Student: Which surface does this minibinder cover on its target, a bacterial OmpH family outer membrane protein?

Target: MKKILKTFLVLSGAGVITSYGVDFVCVNGDKLLKESEYAQKLKKEVEKKRKEFIEKFQEKARELVTKIRQLQTELSSGMLSDEAKKEKQKELIKLQQELQMLQITTQQEVQRYITSQLQKLDKLTKSALKALSRVKGFKVALDCNAVLYYDPSVDITDEVAKILDQLAEEAEAEKK

Starting binder: MPSIFSRGLRSLLFGDSRRALRKLLAIMDSDDDEDTEEEINAALLAYFVNPEGRRAFWRWLRRR

Computed backbone of the complex, before any changes:
């Protein structure tokens, strides 16, 4: 019994050696973003949302620009007392500061939204990689752009794109 | 740790910002004495394109 099991384990070990997979694979994020339907849908949603944030900014900012232009005209009229001039200059600076703050806030909203969407895509990609590792037997997935050299056979981006889209489709079906 | 998607998403979203800014600057550099809605919107868009666009907006705002 023990001798037979020992002999079969050696033969099984030889078979395992001859059927090896690679321990390391890589994923190209730029390529994945282009090849995944889900990633492309997310990109379009980010572009749309960024446009909406900027349009909302433009609506509010037009009012500030109009007020600033009117103050500039009043200040250049030559009809203001020294005290009125000081008051209007102070108001002009305040409006310019409000405009700058509105721009900063809008950029922060856009960046926060982009970061949140990237986190969703990263998590789903990690889930796709975990699923794919069970089939292909790899232990580590690297960023293809972060390594000095890789053979094209270790680039699994196309397969990751397919699994990513399948997982995204399944997640949408479960909501219904 | 940065996402593997960060570089690609920035490249796809922001494209050729120099060409986009040149189009906006042309609208902003109108010969009209009065600010149009189109001119104001172009100036406000330029603010978001890149640092050159932001500087162009402030110059445009203060030119009067």
């Amino acid at each position: 019994m023990k001798k037979i099991l020992k002999t079969f384990l050696v033969l099984s070990g030889a078979g395992v050696i001859t059927s090896y997979g690679v321990d390391f694979v890589c994923v190209n994020g730029d390529k994945l973003l282009k090849e995944s339907e889900y990633a492309q849908k997310l990109k379009k949603e980010v572009e749309k949302k960024r446009k909406e944030f900027i349009e909302k900014f433009q609506e509010k900012a037009r009012e500030l620009v109009t007020k600033i232009r009117q103050l500039q005209t009043e200040l250049s009229s030559g009809m203001l007392s020294d005290e009125a001039k000081k008051e209007k200059q102070k108001e002009l600076i305040k409006l310019q500061q409000e405009l700058q703050m509105l721009q900063i806030t809008t950029q922060q909203e856009v960046q926060r939204y982009i970061t949140s969407q990237l986190q969703k895509l990263d998590k789903l990609t990690k889930s796709a990689l975990k699923a794919l590792s069970r089939v292909k037997g790899f232990k580590v997935a690297l960023d293809c752009n972060a390594v000095l050299y890789y053979d094209p056979s270790v680039d699994i981006t196309d397969e990751v794109a397919k699994i990513l889209d399948q997982l995204a489709e399944e997640a949408e079906a479960e909501k219904k | 740790m940065p996402s593997i998607f960060s570089r690609g998403l920035r490249s796809l979203l922001f494209g050729d910002s120099r060409r986009a800014l040149r189009k906006l600057l042309a609208i902003m550099d109108s010969d009209d004495d009065e600010d149009t809605e189109e001119e104001i919107n172009a100036a406000l868009l330029a603010y978001f394109v890149n640092p050159e666009g932001r500087r162009a907006f402030w110059r445009w705002l203060r030119r009067r």

Tutor: A long, mostly helical one, with hydrophobic patches around target Leu33 and Phe57 and several arginines alongside. The structures and binding changes are all computed predictions, not measurements.

Student: What do S3A and Y47W do? Binder Ser3 hydrogen-bonds to target Asp122, and Tyr47, in binder helix 3, rests against target Gln103.

Tutor: Predicted binding is improved, and this variant becomes the incumbent. Ala3 loses the hydrogen bond, but Trp47 reaches target Phe57, Leu99 and Gln100 as well as Gln103. The larger ring probably buries more surface, though neither edit is tested alone.

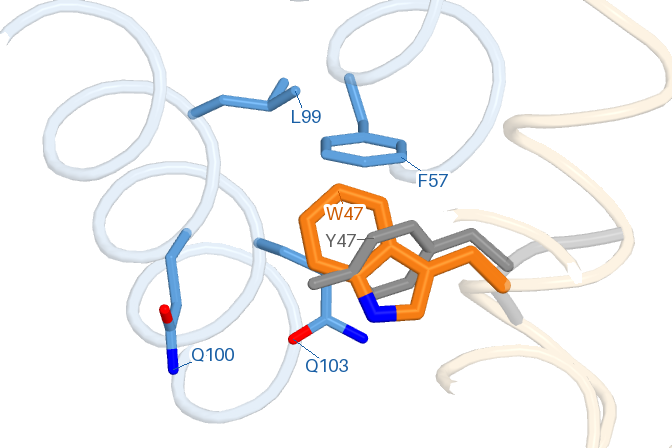
Y47W beside target Phe57, Leu99, Gln100 and Gln103, with the old side chain gray, the new one orange and target residues blue. These views use one predicted model apiece and draw its polar contacts as dashes; the description keeps to bonds found in a majority of the models.

Student: And W58R with R64L? Trp58, in binder helix 4, touches target Gln96, while the binder's terminal Arg64 lies against target Arg69.

Tutor: This variant is a far poorer predicted binder. Arg58 finds no steady partner, and Leu64 only grazes target Arg69 and Gln72. Lost packing may outweigh any relief from separating like charges.

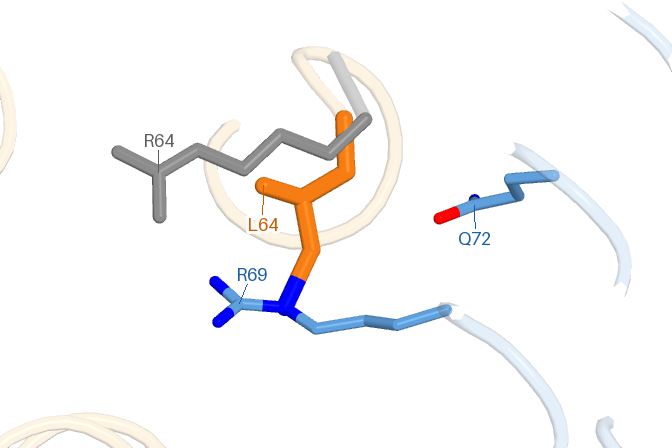
R64L near target Arg69 and Gln72.

Student: What about F48S with R64H? Phe48, in binder helix 3, sits among target Ile54, Phe57, Thr106, Gln107 and Val110, and Arg64 still meets target Arg69.

Tutor: Predicted binding is sharply reduced. Ser48 retains only target Ile54, and His64 meets target Gln72. Small, polar serine likely leaves the ring's site underfilled, although the histidine may contribute.

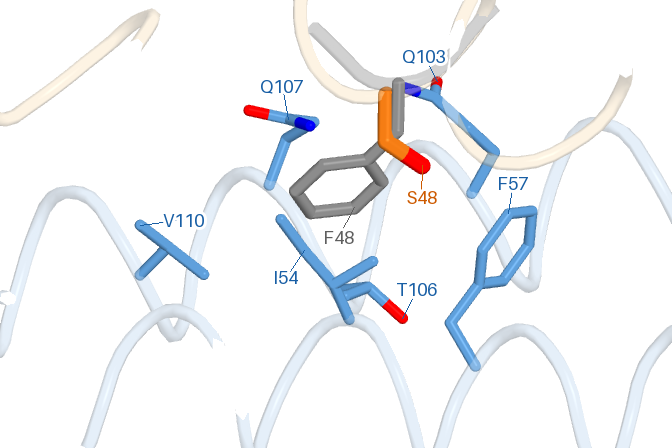
F48S amid target Ile54, Phe57, Gln107 and Val110.

Student: How do L12P and D35M fare? Leu12, in binder helix 1, contacts target Val46 and Glu47, and the binder's loop residue Asp35 forms a salt bridge with target Arg69.

Tutor: The variant underperforms badly in silico. Neither new residue holds a steady contact. Proline probably distorts the helix, and uncharged methionine cannot replace the salt bridge.

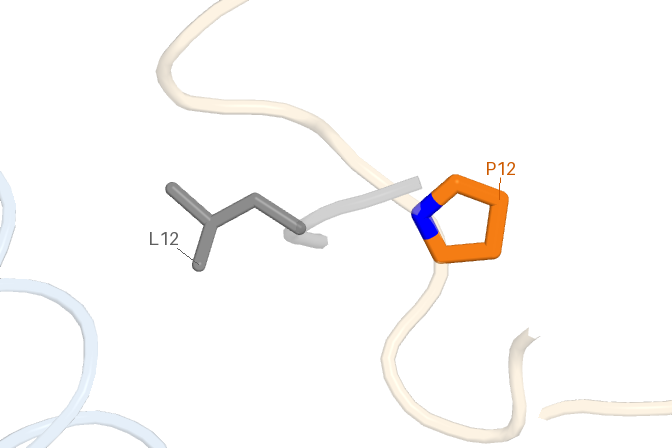
L12P, with the old binder laid onto the new pose.

Student: What of L9F and R54M? Binder Leu9 leans on target Leu118, and binder Arg54 brushes target Gln100.

Tutor: Predicted binding is essentially unchanged, so the incumbent stays. Phe9 adds target Leu33, Lys43 and Val46, while Met54 has no stable contact. The contacts don't explain why the extra packing brings no gain.

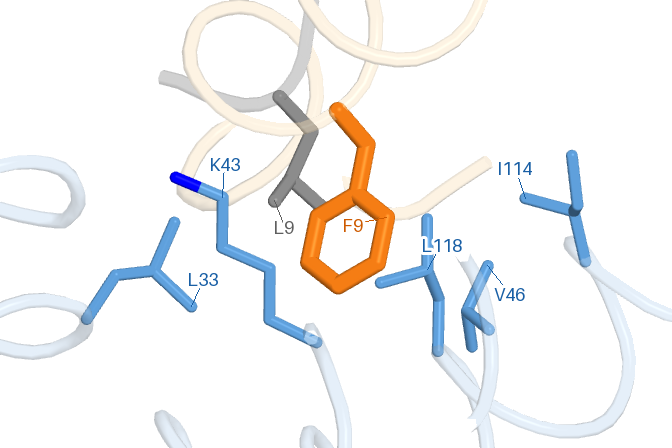
L9F among target Leu33, Lys43, Val46 and Leu118.

Student: And P2A with L45Y? Binder Pro2 touches target Leu118, Gln119 and Asp122, and binder Leu45 touches target Ile54.

Tutor: The predicted effect is neutral, and neither edit is kept. Ala2 retains only target Asp122, and Tyr45 still meets target Ile54, suggesting that both positions have some latitude.

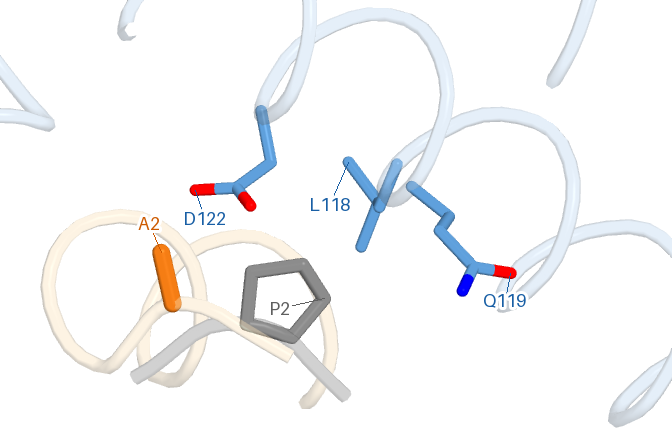
P2A beside target Leu118, Gln119 and Asp122.

Student: What happens with G8A and G15A? Gly8, in binder helix 1, skims target Asp30 and Leu33, and Gly15, in the following loop, skims target Arg50.

Tutor: This variant outperforms the incumbent in silico and replaces it. Ala8 adds a light touch on target Leu118, Ala15 makes a backbone hydrogen bond with target Arg50, and binder Leu13 gains target Val110 and Gln111. Alanine is less flexible than glycine and may steady this segment, but the credit belongs to the pair.

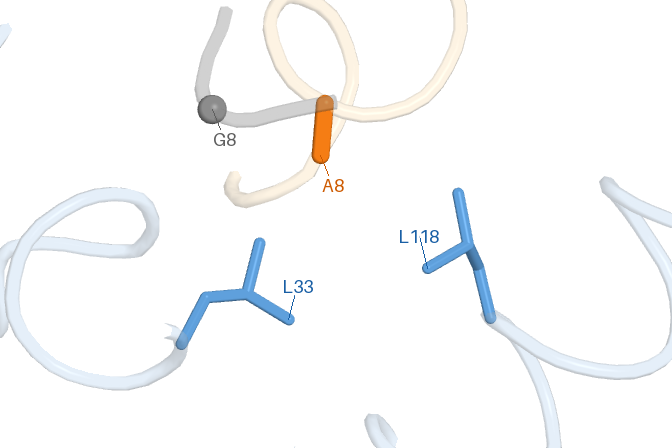
G8A near target Leu33 and Leu118, with the old binder laid onto the new pose.

Student: How about I4R and D35P? Ile4, in the binder's opening loop, covers target Val27 and Gly29, and Asp35 pairs with target Arg69.

Tutor: Predicted binding is reduced. Arg4 forms a salt bridge with target Asp122 but approaches the positive target Lys126. Pro35 touches target Arg69 without pairing charges, and binder Trp60 and Leu61 lose their backbone hydrogen bonds to that arginine. Either edit could be responsible.

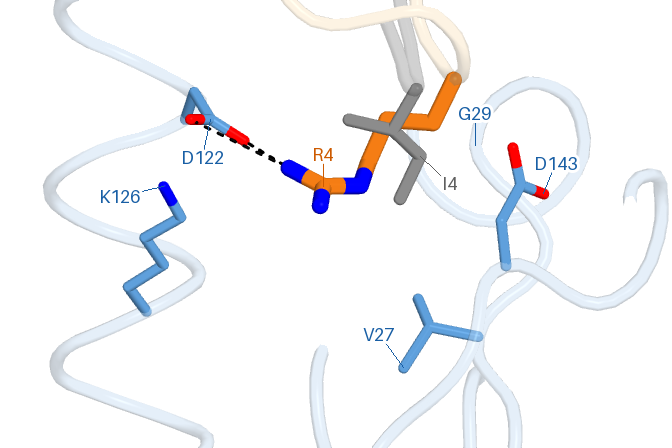
I4R with target Val27, Gly29, Asp122 and Lys126.

Student: Suppose D35P, at that same salt bridge, comes with W47L? Binder Trp47 spans target Phe57, Leu99, Gln100 and Gln103.

Tutor: That gives a poorer predicted binder. Leu47 keeps target Phe57 and Gln103 but no longer reaches the others, and the salt bridge is gone again. Both losses plausibly matter.

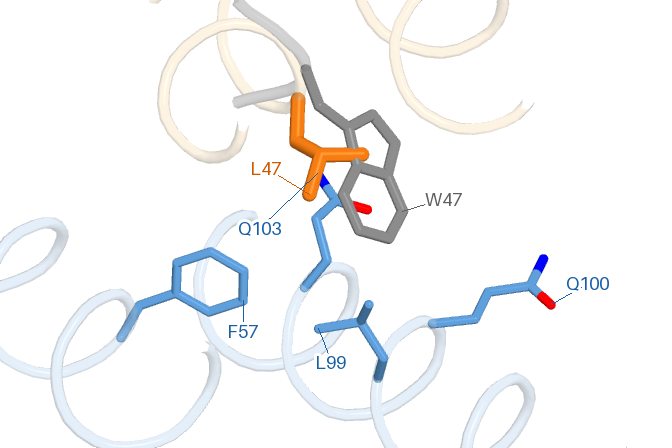
W47L against target Phe57, Leu99, Gln100 and Gln103.

Student: What do E37Q and L61K do? Binder Glu37 forms a salt bridge with target Arg62. Leu61, in binder helix 4, contacts target Ile68 and has backbone hydrogen bonds with target Arg69 and Gln72.

Tutor: The predicted effect is strongly negative. Gln37 still touches target Arg62 but lacks the charge, and Lys61 loses the bond to target Gln72. Placing lysine against the hydrophobic target Ile68 is probably costly too.

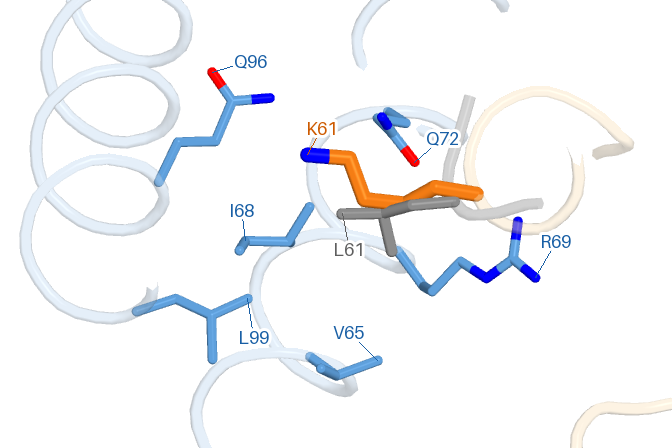
L61K near target Ile68, Arg69 and Gln72.

Student: And P2A with F48Y? Binder Pro2 now touches target Gln119 and Asp122, while Phe48 fills its site between target Ile54 and Val110.

Tutor: The variant underperforms in silico. Ala2 makes a backbone hydrogen bond with target Asp122, and Tyr48 loses target Val110 and a backbone hydrogen bond with target Gln107. Since P2A is tolerated alongside L45Y, the likelier cause is a hydroxyl that fits this site poorly.

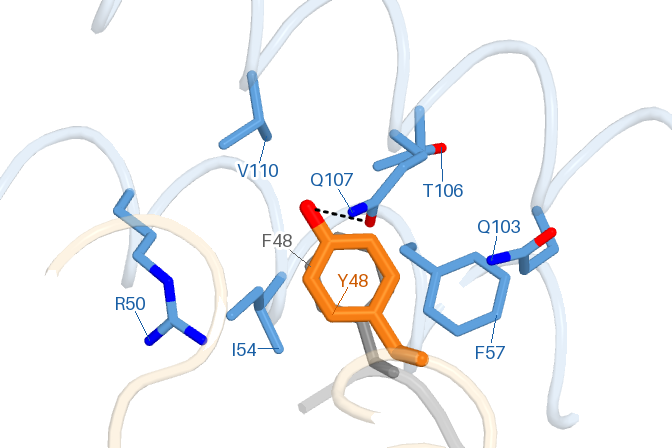
F48Y amid target Ile54, Phe57, Gln107 and Val110.

Student: What about I4F and E37D, where binder Ile4 covers target Val27 and Gly29, and Glu37 pairs with target Arg62?

Tutor: Predicted binding is about the same, and the incumbent stands. Phe4 keeps those neighbours and adds target Asn28 and Asp143, while Asp37 preserves the salt bridge. Keeping each position's chemical character seems sufficient.

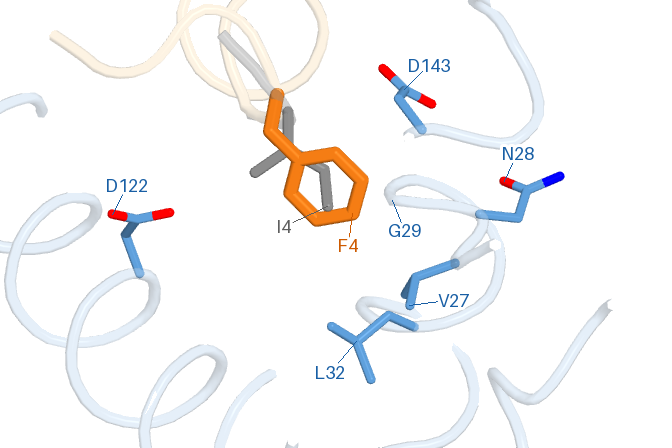
I4F beside target Val27, Asn28, Gly29 and Asp143.

Student: How do L12I and R64I compare? Binder Leu12 now contacts target Val46 and Ile114, with a backbone hydrogen bond to target Arg50, and Arg64 adjoins target Arg69.

Tutor: They leave predicted binding roughly unchanged and are not kept. Ile12 loses only target Ile114, and Ile64 shifts to target Gln72. Binder Arg64 thus looks replaceable, which points toward W58R and F48S as the costly edits in their variants.

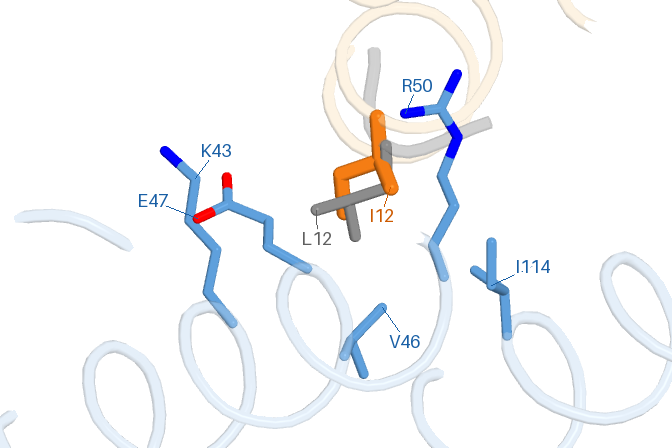
L12I with target Val46, Arg50 and Ile114.

Student: And A8S with V49D? Binder Ala8 lightly touches target Asp30, Leu33 and Leu118, and Val49, in binder helix 3, grazes target Arg50 and Ile54.

Tutor: The predicted effect is negative. Ser8 hydrogen-bonds to target Asp30 and Asp49 forms a salt bridge with target Arg50, but binder Ala15 loses its bond to that arginine. The new polar contacts may not repay the cost of shedding water.

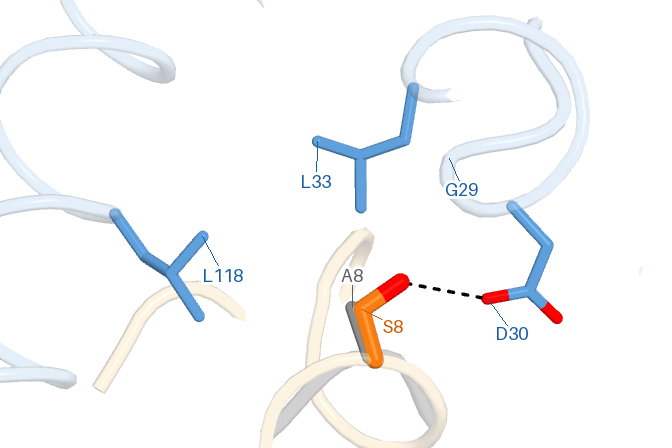
A8S near target Asp30, Leu33 and Leu118.

Student: What of A15E and L45T? Binder Ala15 has that backbone bond with target Arg50, and Leu45 rests on target Ile54.

Tutor: This variant is a poorer predicted binder. Glu15 keeps the bond but sits near target Glu47, while Thr45 trades its packing for a hydrogen bond to target Gln58. Charge repulsion and lost hydrophobic contact are both plausible causes.

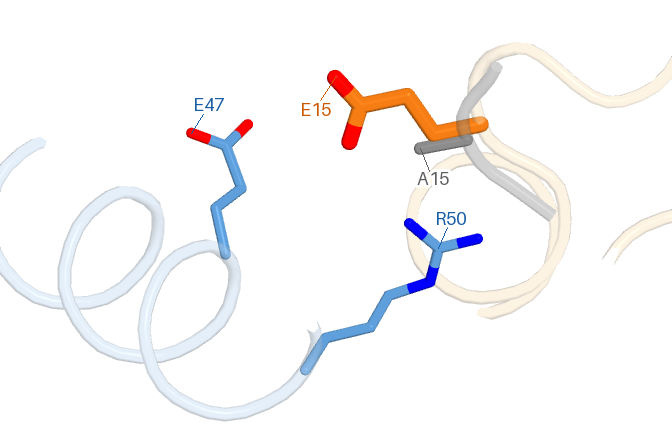
A15E beside target Glu47 and Arg50.

Student: And F48I with W60V? Binder Phe48 occupies the site by target Phe57 and Val110, and Trp60, in binder helix 4, lies across target Val65 and Arg69.

Tutor: Predicted binding is greatly reduced. Ile48 gains target Gln103 but loses target Val110 and the bond to target Gln107. Val60 keeps only a backbone hydrogen bond with target Arg69. Smaller, branched side chains probably cannot cover what the rings do.

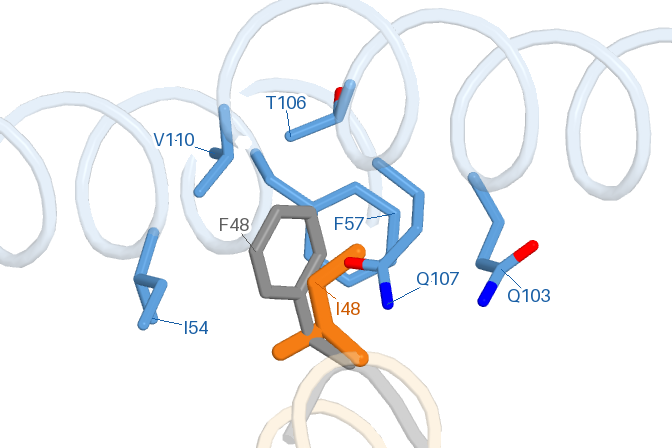
F48I amid target Ile54, Phe57, Gln103 and Val110.

Student: Which design is best overall?

Tutor: The incumbent carrying S3A, G8A, G15A and Y47W, a far better predicted binder than the start: MPAIFSRALRSLLFADSRRALRKLLAIMDSDDDEDTEEEINAALLAWFVNPEGRRAFWRWLRRR

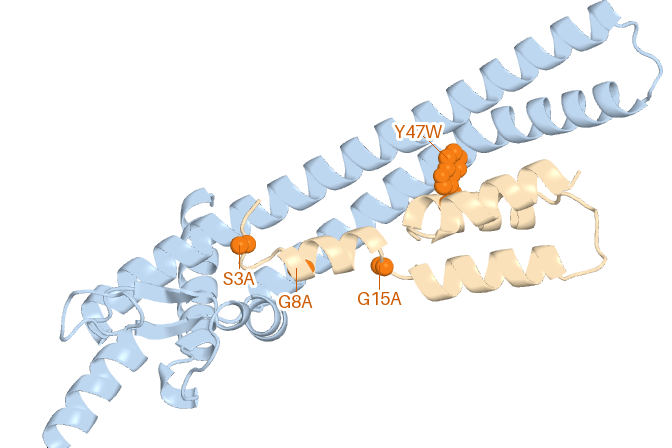
The whole final complex, with the target pale blue, the binder pale orange and side chains that differ from the start as orange spheres.

Student: So what does this target want from a binder?

Tutor: The predictions favor large aromatics at binder positions 47, 48, 58 and 60, especially Trp47 and Phe48 around target Phe57, along with leucine at 61. They also favor acidic side chains at binder 35 and 37, facing target Arg69 and Arg62. Near the binder's N-terminus, they favor hydrophobic residues at 4, 9 and 12, and alanines at 8 and 15. Binder Phe5, Leu13 and Leu44 also supply modelled packing, though they are never edited.

Because the edits come in pairs, these preferences are inferences. They argue against shrinking the aromatics, putting proline in helix 1, removing the acids, or adding charge where nonpolar side chains sit, even when a new salt bridge forms.